# Side-chain edits in a minibinder against an Asgard group NADPH-flavin oxidoreductase

Target, NADPH-flavin oxidoreductase: MITSRQSIRKFTSEPIPDSVIEDIVKIGISAPSGGNRQPWRIVIVTYNELRVKLADAAHNQNFIAVAPVVYIVCAVPEESAERYKERGRTLYALQDTAALTLNILYGAHLHGYGACWIGAFNEDAVSKTLNIPSNMRPVAMIPVGKIDGELPPRRPRKNASEIVVQERFE

Starting minibinder, 66 residues: LNRKDIRMLALYLLFAEGKFYYVAILKIGKKIVQVYYPKSSPKMQKVRRASRKGAPFEELLDMILS

A model of the two together, with the target as the first chain:
């Protein structure tokens, strides 16, 4: 299951049931966070005009607008910083929301849907579109939809020997 | 407050602090206002279903304000 998931950028426009949309969030929030601070908010967008604006903010990646659901993961750095100060603000809040984002990808996959983690977008444009408060920042955009067509080949991974260091760097 | 002075700019679902909310972003004159509704709101569930069927924001706003 986990190793069979891959990024999907081609969706049908078939709607996703609201119960599934919400269950994916419940899977997402099972993610660990530093000190259990849970320094995140999740925006769920289904209205077509908003999805088009989000696709534009992501540098005109139009497949985002085709997906019936787009999740926006927001980091709330001060909720981690309350406990962990600067390390919470600049690192943990981002690590925590990345763990959440990955769990959302797996939640979609468990329900038989495709998803993609998009990190390349104009944050100010997303924040303006959704009226995101200044104490939060959008960090991930996740279109979710029924996979359209054949799966692409899986992209290669580096060999473990390239990335695993035994005991210490030389 | 005149209905024609109100426009809906966005409508979405938010998960925060263990709960789902419907969020409407309204422009009232020159001000932008966020309005939160619990997911359990029967009115907002009806609005959500209409939105998924493609109802325009003006129709959804009328439903919210009724």
């Amino acid at each position: 299951m986990i190793t069979s998931r891959q990024s999907i950028r081609k969706f049908t426009s078939e709607p996703i049931p609201d119960s599934v949309i919400e269950d994916i969030v419940k899977i997402g929030i099972s993610a660990p966070s530093g000190g259990n601070r849970q320094p995140w908010r999740i925006v769920i967008v289904t209205y077509n005009e908003l999805r088009v604006k989000l696709a534009d903010a992501a540098h005109n990646q139009n497949f985002i607008a085709v997906a019936p659901v787009v999740y926006i993961v927001c980091a709330v750095p001060e909720e981690s910083a309350e406990r962990y100060k600067e390390r919470g603000r600049t690192l943990y809040a981002l690590q925590d929301t990345a763990a959440l984002t990955l769990n959302i990808l797996y939640g979609a996959h468990l329900h038989g849907y495709g998803a993609c983690w998009i990190g390349a977008f104009n944050e100010d444009a997303v924040s303006k579109t959704l009226n995101i408060p200044s104490n939060m920042r959008p960090v991930a955009m996740i279109p979710v939809g029924k996979i359209d067509g054949e799966l692409p080949p899986r992209r290669p991974r580096k060999n473990a020997s390239e990335i695993v260091v035994q005991e210490r760097f030389e | 407050l005149n209905r024609k002075d109100i426009r809906m700019l966005a409508l979405y679902l938010l998960f925060a602090e263990g709960k789902f909310y419907y969020v409407a972003i309204l422009k009232i004159g020159k001000k932008i206002v966020q309005v939160y509704y619990p997911k359990s709101s029967p009115k907002m569930q009806k609005v959500r279903r209409a939105s998924r069927k493609g109802a325009p924001f003006e129709e959804l706003l009328d439903m919210i304000l009724s």

The site centered on a target strand, whose Ile42 and Ile44 formed backbone hydrogen bonds with Phe15 and Leu13 in the binder's first strand. Around it, the target presented nonpolar side chains (Val25, Ile29, Val43, Leu50, Leu130), charged groups (Asp18, Glu22, Arg41) and loops carrying Thr46, Tyr47 and Asn131. All structures and outcomes below are predictions, and none was tested experimentally.

Each variant was compared with the working design, the best sequence up to that point.

## Leu14→Asp and Arg52→Thr

This variant ranked far worse than the starting design and gave no reliable complex. Binder Leu14, in the first strand, had grazed target residues 41–43, while Arg52, in the first helix, had bonded to the target's Ile16 backbone and Asp18 carboxylate. Threonine lacks arginine's reach and charge, and aspartate suits strands poorly, so either edit could have been responsible.

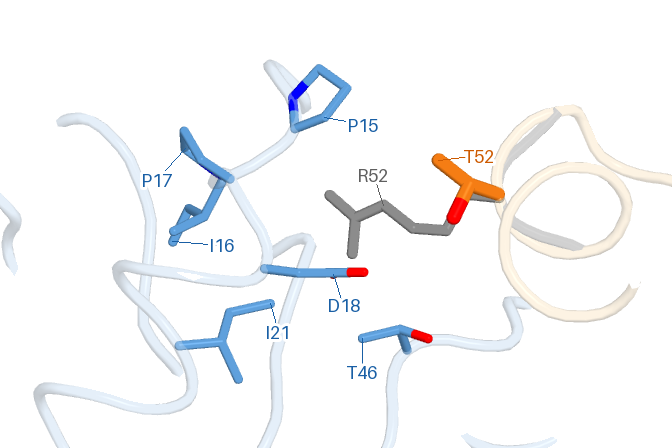
Arg52→Thr, overlaid on the earlier pose near target Ile16 and Asp18, with the old side chain gray, the new one orange and target residues blue. Only one of the repeated predictions is pictured each time, with dashes for its possible hydrogen bonds; some don't hold up in repeat predictions, and the text doesn't count them.

## Ile25→Val and Arg52→Phe

The pair underperformed severely in silico, leaving the binder's placement uncertain. Valine trimmed a second-strand side chain that had rested against target Asn131. Phenylalanine could supply neither of Arg52's polar bonds, although this variant alone did not separate the two effects.

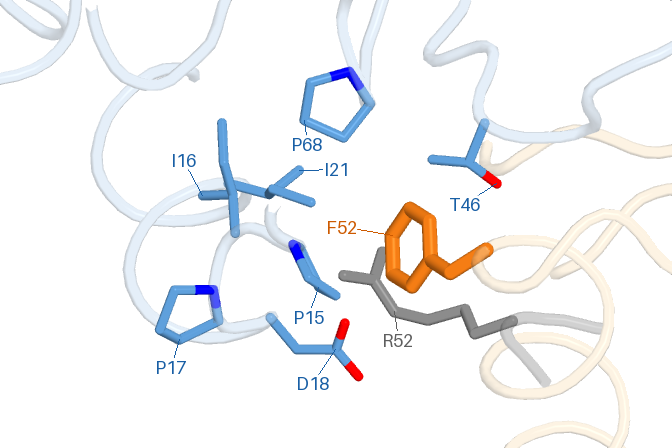
Arg52→Phe beside target Ile16, Asp18 and Thr46.

## Leu14→Arg and Arg52→Leu

These edits were computed to be highly unfavorable, and no dependable pose emerged. Leucine cannot form a salt bridge with target Asp18. Arginine at binder position 14 may also have been repelled by target Arg41.

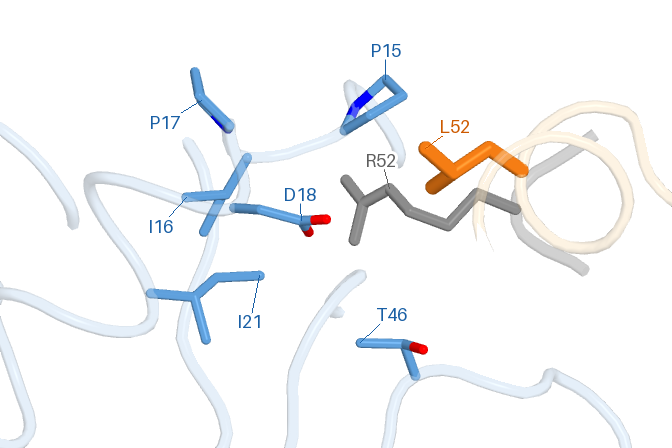
Arg52→Leu, overlaid on the earlier pose near target Ile16, Asp18 and Thr46.

## Ala10→Gln and Ala55→Gly

Replacing both alanines gave a far worse ranking and no well-defined complex. Binder Ala10, in the first strand, had sat against target Leu50, and loop residue Ala55 had brushed target Tyr47. Glutamine may have crowded a nonpolar contact, or glycine may have loosened the loop.

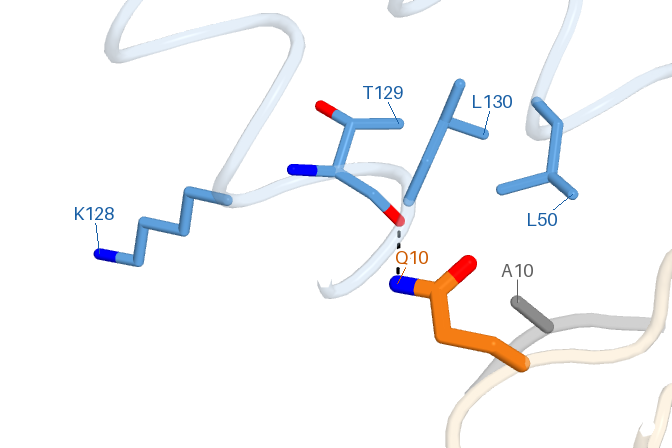
Ala10→Gln near target Leu50, Thr129 and Leu130.

## Leu14→Pro

Proline ranked far worse, and the binder could not be placed reliably. Since Leu14 had made little contact, the likely cause lay in the backbone. Proline lacks an amide hydrogen and distorts strands, and here it fell between the two residues paired with target Ile42 and Ile44.

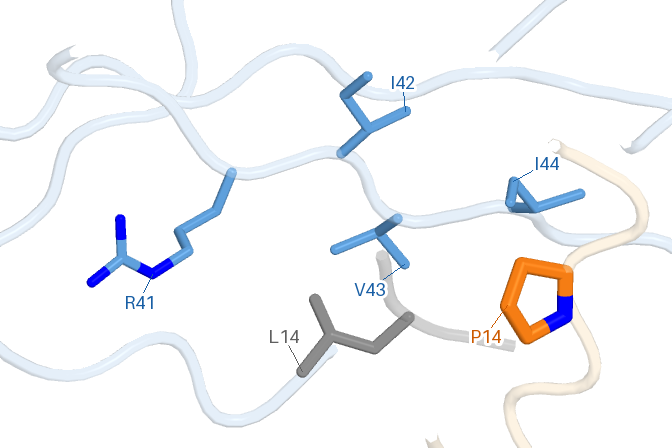
Leu14→Pro, overlaid on the earlier pose along target Arg41 to Ile44.

## Tyr12→Leu

This first-strand edit underperformed by a wide margin in silico, with no trustworthy pose. The tyrosine had covered target Val43 and Leu130 and hydrogen-bonded to the Leu130 backbone. Leucine, though nonpolar, has neither the ring nor the hydroxyl, suggesting that one or both mattered.

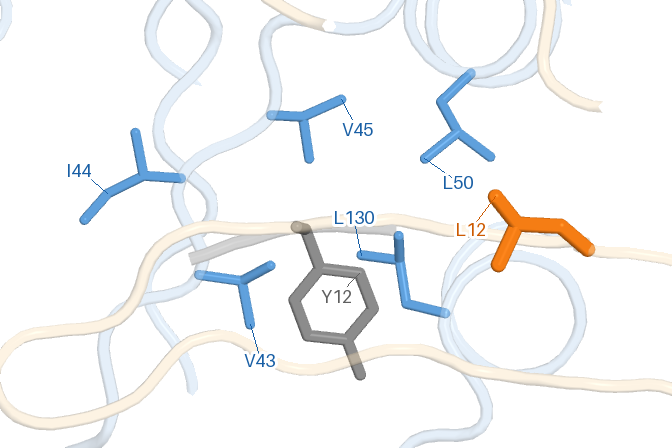
Tyr12→Leu, overlaid on the earlier pose near target Val43 and Leu130.

## Ile25→Val

On its own, this edit far outperformed the starting design in silico and was carried forward in the working design. Both side chains lay against target Asn131, so the contacts at this position did not explain the gain. The result pointed to Arg52→Phe as the harmful half of the earlier pair.

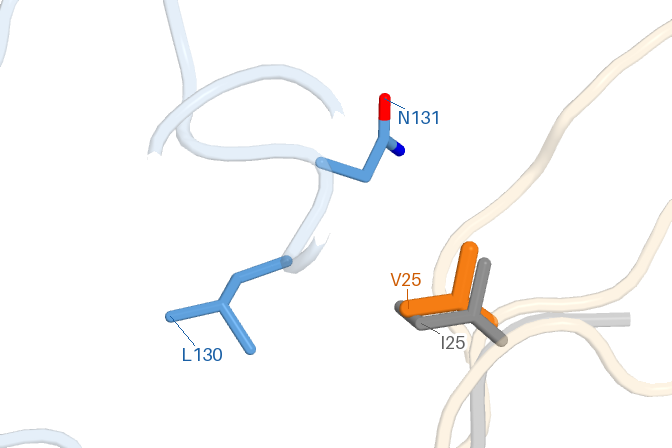
Ile25→Val beside target Leu130 and Asn131.

## Ala10→Trp and Leu14→Met

The variant ranked far worse than the new working design and had no convincing binding mode. Methionine was a conservative replacement at a marginal contact, whereas tryptophan added considerable bulk next to target Leu50. Crowding would also fit the glutamine result, but neither position 10 edit was tested alone.

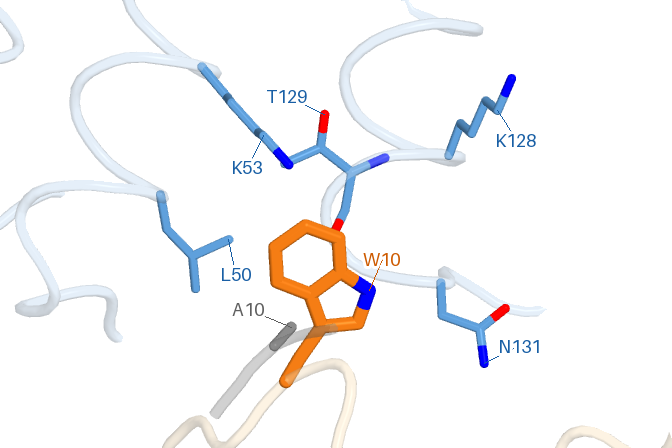
Ala10→Trp near target Leu50, Lys53 and Thr129.

## Arg48→Trp and Phe57→Val

The ranking was essentially unchanged, and neither edit was kept. In the binder's first helix, Trp48 replaced a salt bridge to target Asp18 and a hydrogen bond to Thr46 with a hydrogen bond to Asp18. In the second helix, Val57 kept the contacts with target Tyr47 but lost Leu50. Binder Leu60 gained contact with Tyr47 while binder Phe20 lost target Ile44, so gains and losses may have balanced.

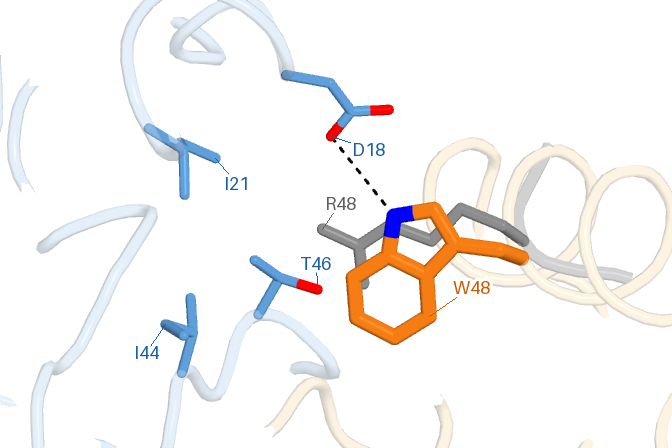
Arg48→Trp near target Asp18, Ile21 and Thr46.

## Arg52→Tyr and Phe57→Ile

This combination was computed to be strongly unfavorable and yielded no reliable pose. Binder Phe57 had touched target Tyr47 and Leu50, but valine had just been tolerated there. The likelier cause was the loss of Arg52, which had engaged target Ile16, Asp18 and Thr46 at once.

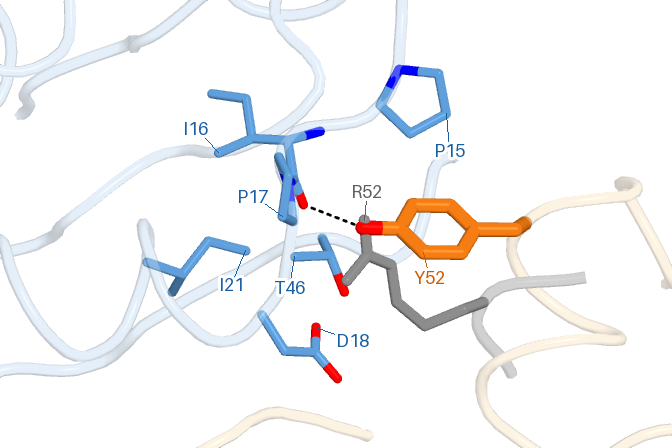
Arg52→Tyr beside target Ile16, Asp18 and Thr46.

## Phe15→Glu

Glutamate ranked far worse, leaving the complex poorly defined. The binder's phenylalanine ring had rested on Val25 and Ile29 of a target helix. A carboxylate on that nonpolar patch would probably shed water without finding a compensating partner.

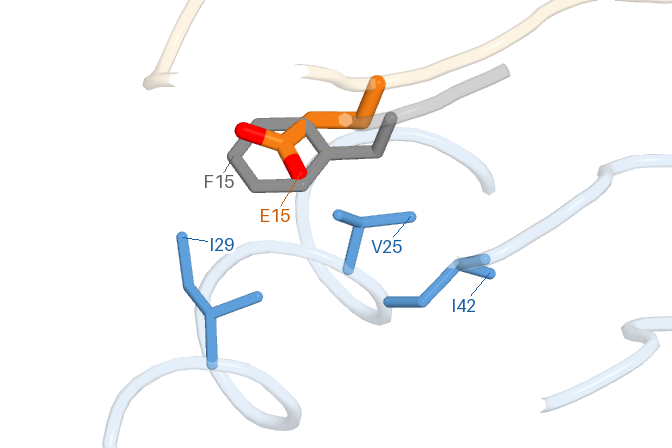
Phe15→Glu near target Val25, Ile29 and Ile42.

## Leu14→Phe

This variant ranked about level with the working design, which retained Leu14. Where leucine had only skimmed the surface, phenylalanine lay against target Arg41, Val43 and Met136. The position had room for a ring, but the added contact brought no clear predicted benefit.

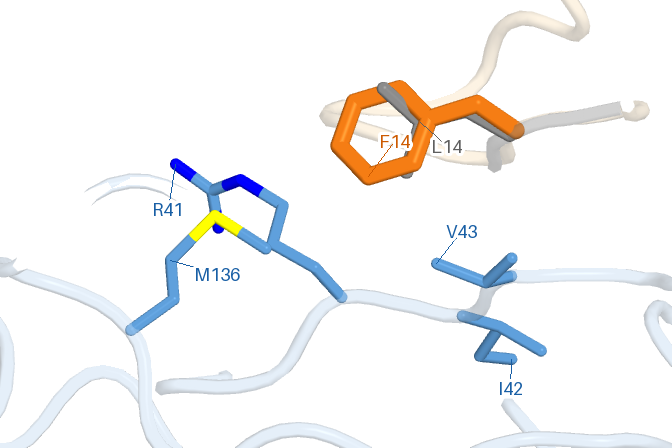
Leu14→Phe beside target Arg41, Val43 and Met136.

## Leu14→Phe and Arg52→Lys

Together, these edits greatly underperformed in silico. Binder Phe14 again met target Arg41 and Val43, and its neutral result alone implicated the lysine. Lys52 kept the salt bridge to target Asp18 but lost the Ile16 backbone bond and the Thr46 contact. Elsewhere, binder Gln34 shifted its hydrogen bond to the backbone of target Asn131. Positive charge was apparently no substitute for arginine's branched guanidinium group, which can reach several acceptors.

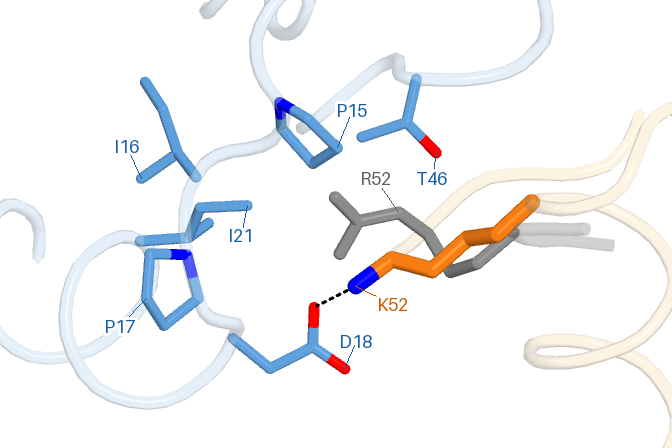
Arg52→Lys beside target Ile16, Asp18 and Thr46.

## Phe15→Leu

The edit was computed to be very unfavorable, with no credible placement of the binder. Unlike glutamate, leucine matched the nonpolar character of target Val25 and Ile29. That both fared poorly suggested a need for the ring's size and shape.

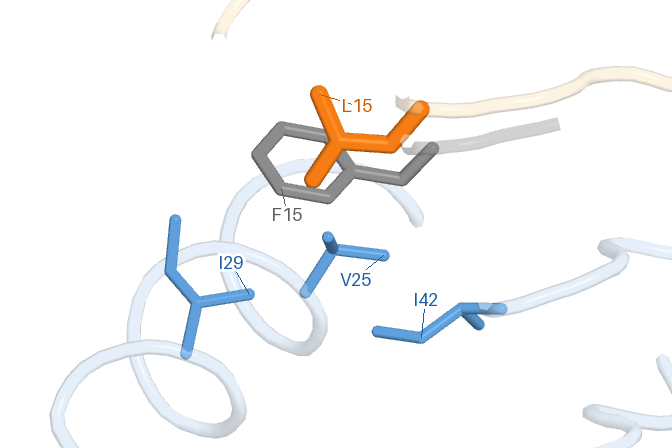
Phe15→Leu near target Val25, Ile29 and Ile42.

## Gln34→Asn and Arg48→Tyr

This variant ranked better, and both edits entered the working design. In the binder's third strand, the shorter Asn34 kept glutamine's contacts with target Asn131 and added a hydrogen bond to its backbone. Tyr48 gave up the salt bridge to target Asp18 but still bonded to Thr46. Binder Ile32 and Ser51 also settled against target Asn131 and Tyr47, respectively. A closer fit to both loops may explain the gain, which could not be assigned to either edit.

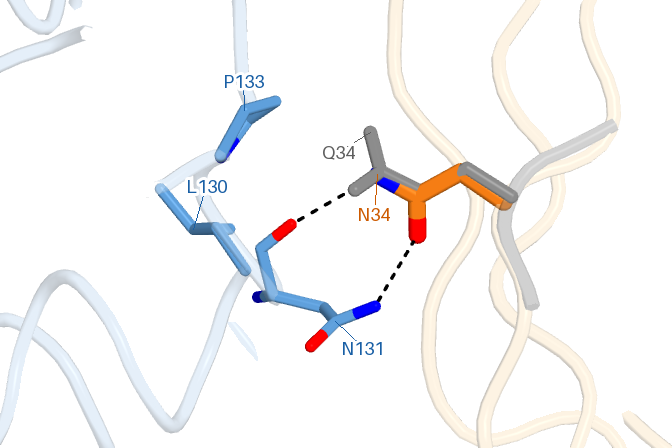
Gln34→Asn beside target Leu130, Asn131 and Pro133.

## Ser51→Ile

Isoleucine underperformed in silico and was not retained. Despite its size, it made less contact with target Tyr47 than serine had. Binder Arg52 lost its hold on target Ile16 and Thr46, and Tyr48 switched its hydrogen bond from Thr46 to Asp18. The branched side chain may have shifted the first helix, at a cost that new contacts from binder Phe57 to target Glu49 and from Leu60 to Tyr47 did not offset.

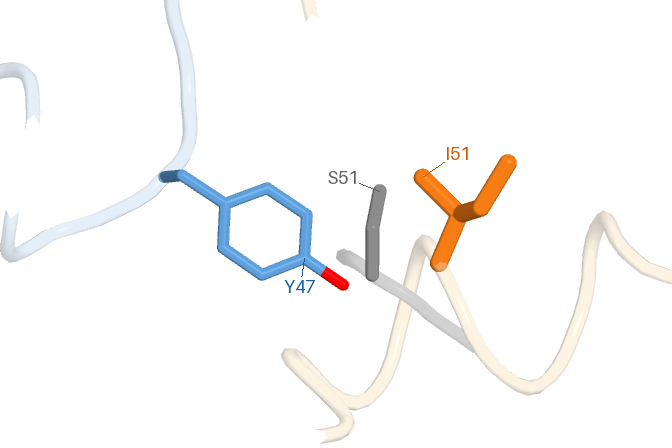
Ser51→Ile beside target Tyr47.

## Ala16→Tyr and Ile32→Asn

The pair ranked worse, so the working design stood. In the binder's first strand, Tyr16 leaned on target Arg41, which alanine had scarcely reached. Binder Glu17, however, lost its salt bridge to that arginine, while also moving away from the like-charged target Glu79. In the third strand, Asn32 lost most of isoleucine's contact with target Asn131. Either loss could have contributed.

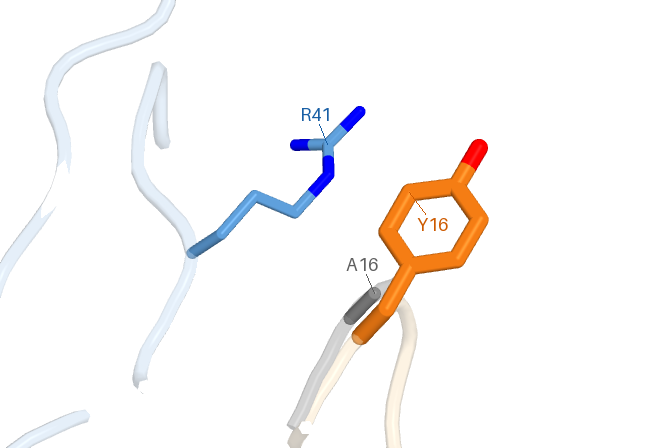
Ala16→Tyr beside target Arg41.

## Ile25→Val, Gln34→Asn and Arg48→Tyr combined

Best design overall: LNRKDIRMLALYLLFAEGKFYYVAVLKIGKKIVNVYYPKSSPKMQKVYRASRKGAPFEELLDMILS

With these three edits, the design ranked far better than the start and had a confidently predicted interface.

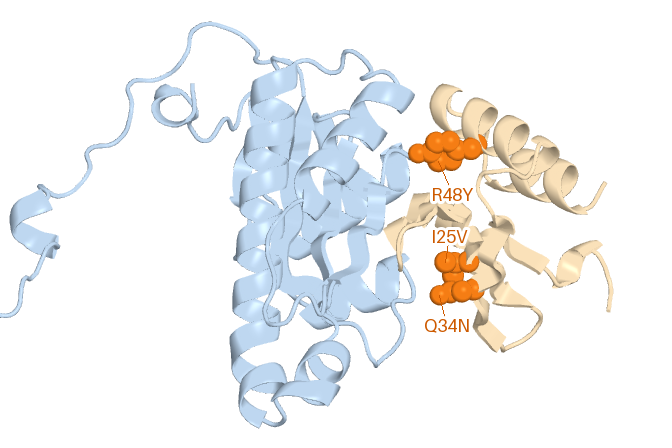
The final complex, with the target pale blue, the binder pale orange and side chains that differ from the start as orange spheres.

For this target, the predictions favored a binder strand paired with target Ile42 and Ile44, carrying Tyr12 against Val43 and Leu130 and Phe15 against Val25 and Ile29. They also favored arginine at binder position 52, bridging the target's Asp18 and Ile16 backbone. Target Asn131 was best served by binder Val25, Ile32 and Asn34, and the Thr46–Tyr47 loop by binder Tyr48 and a small Ser51. Binder positions 14, 48 and 57 allowed some variation.

The predictions disfavored proline in the pairing strand, loss of either aromatic ring at 12 or 15, and isoleucine at 51. On the less direct evidence of paired edits, they also argued against replacing Arg52, even with lysine, enlarging Ala10, or disturbing the salt bridge from binder Glu17 to target Arg41.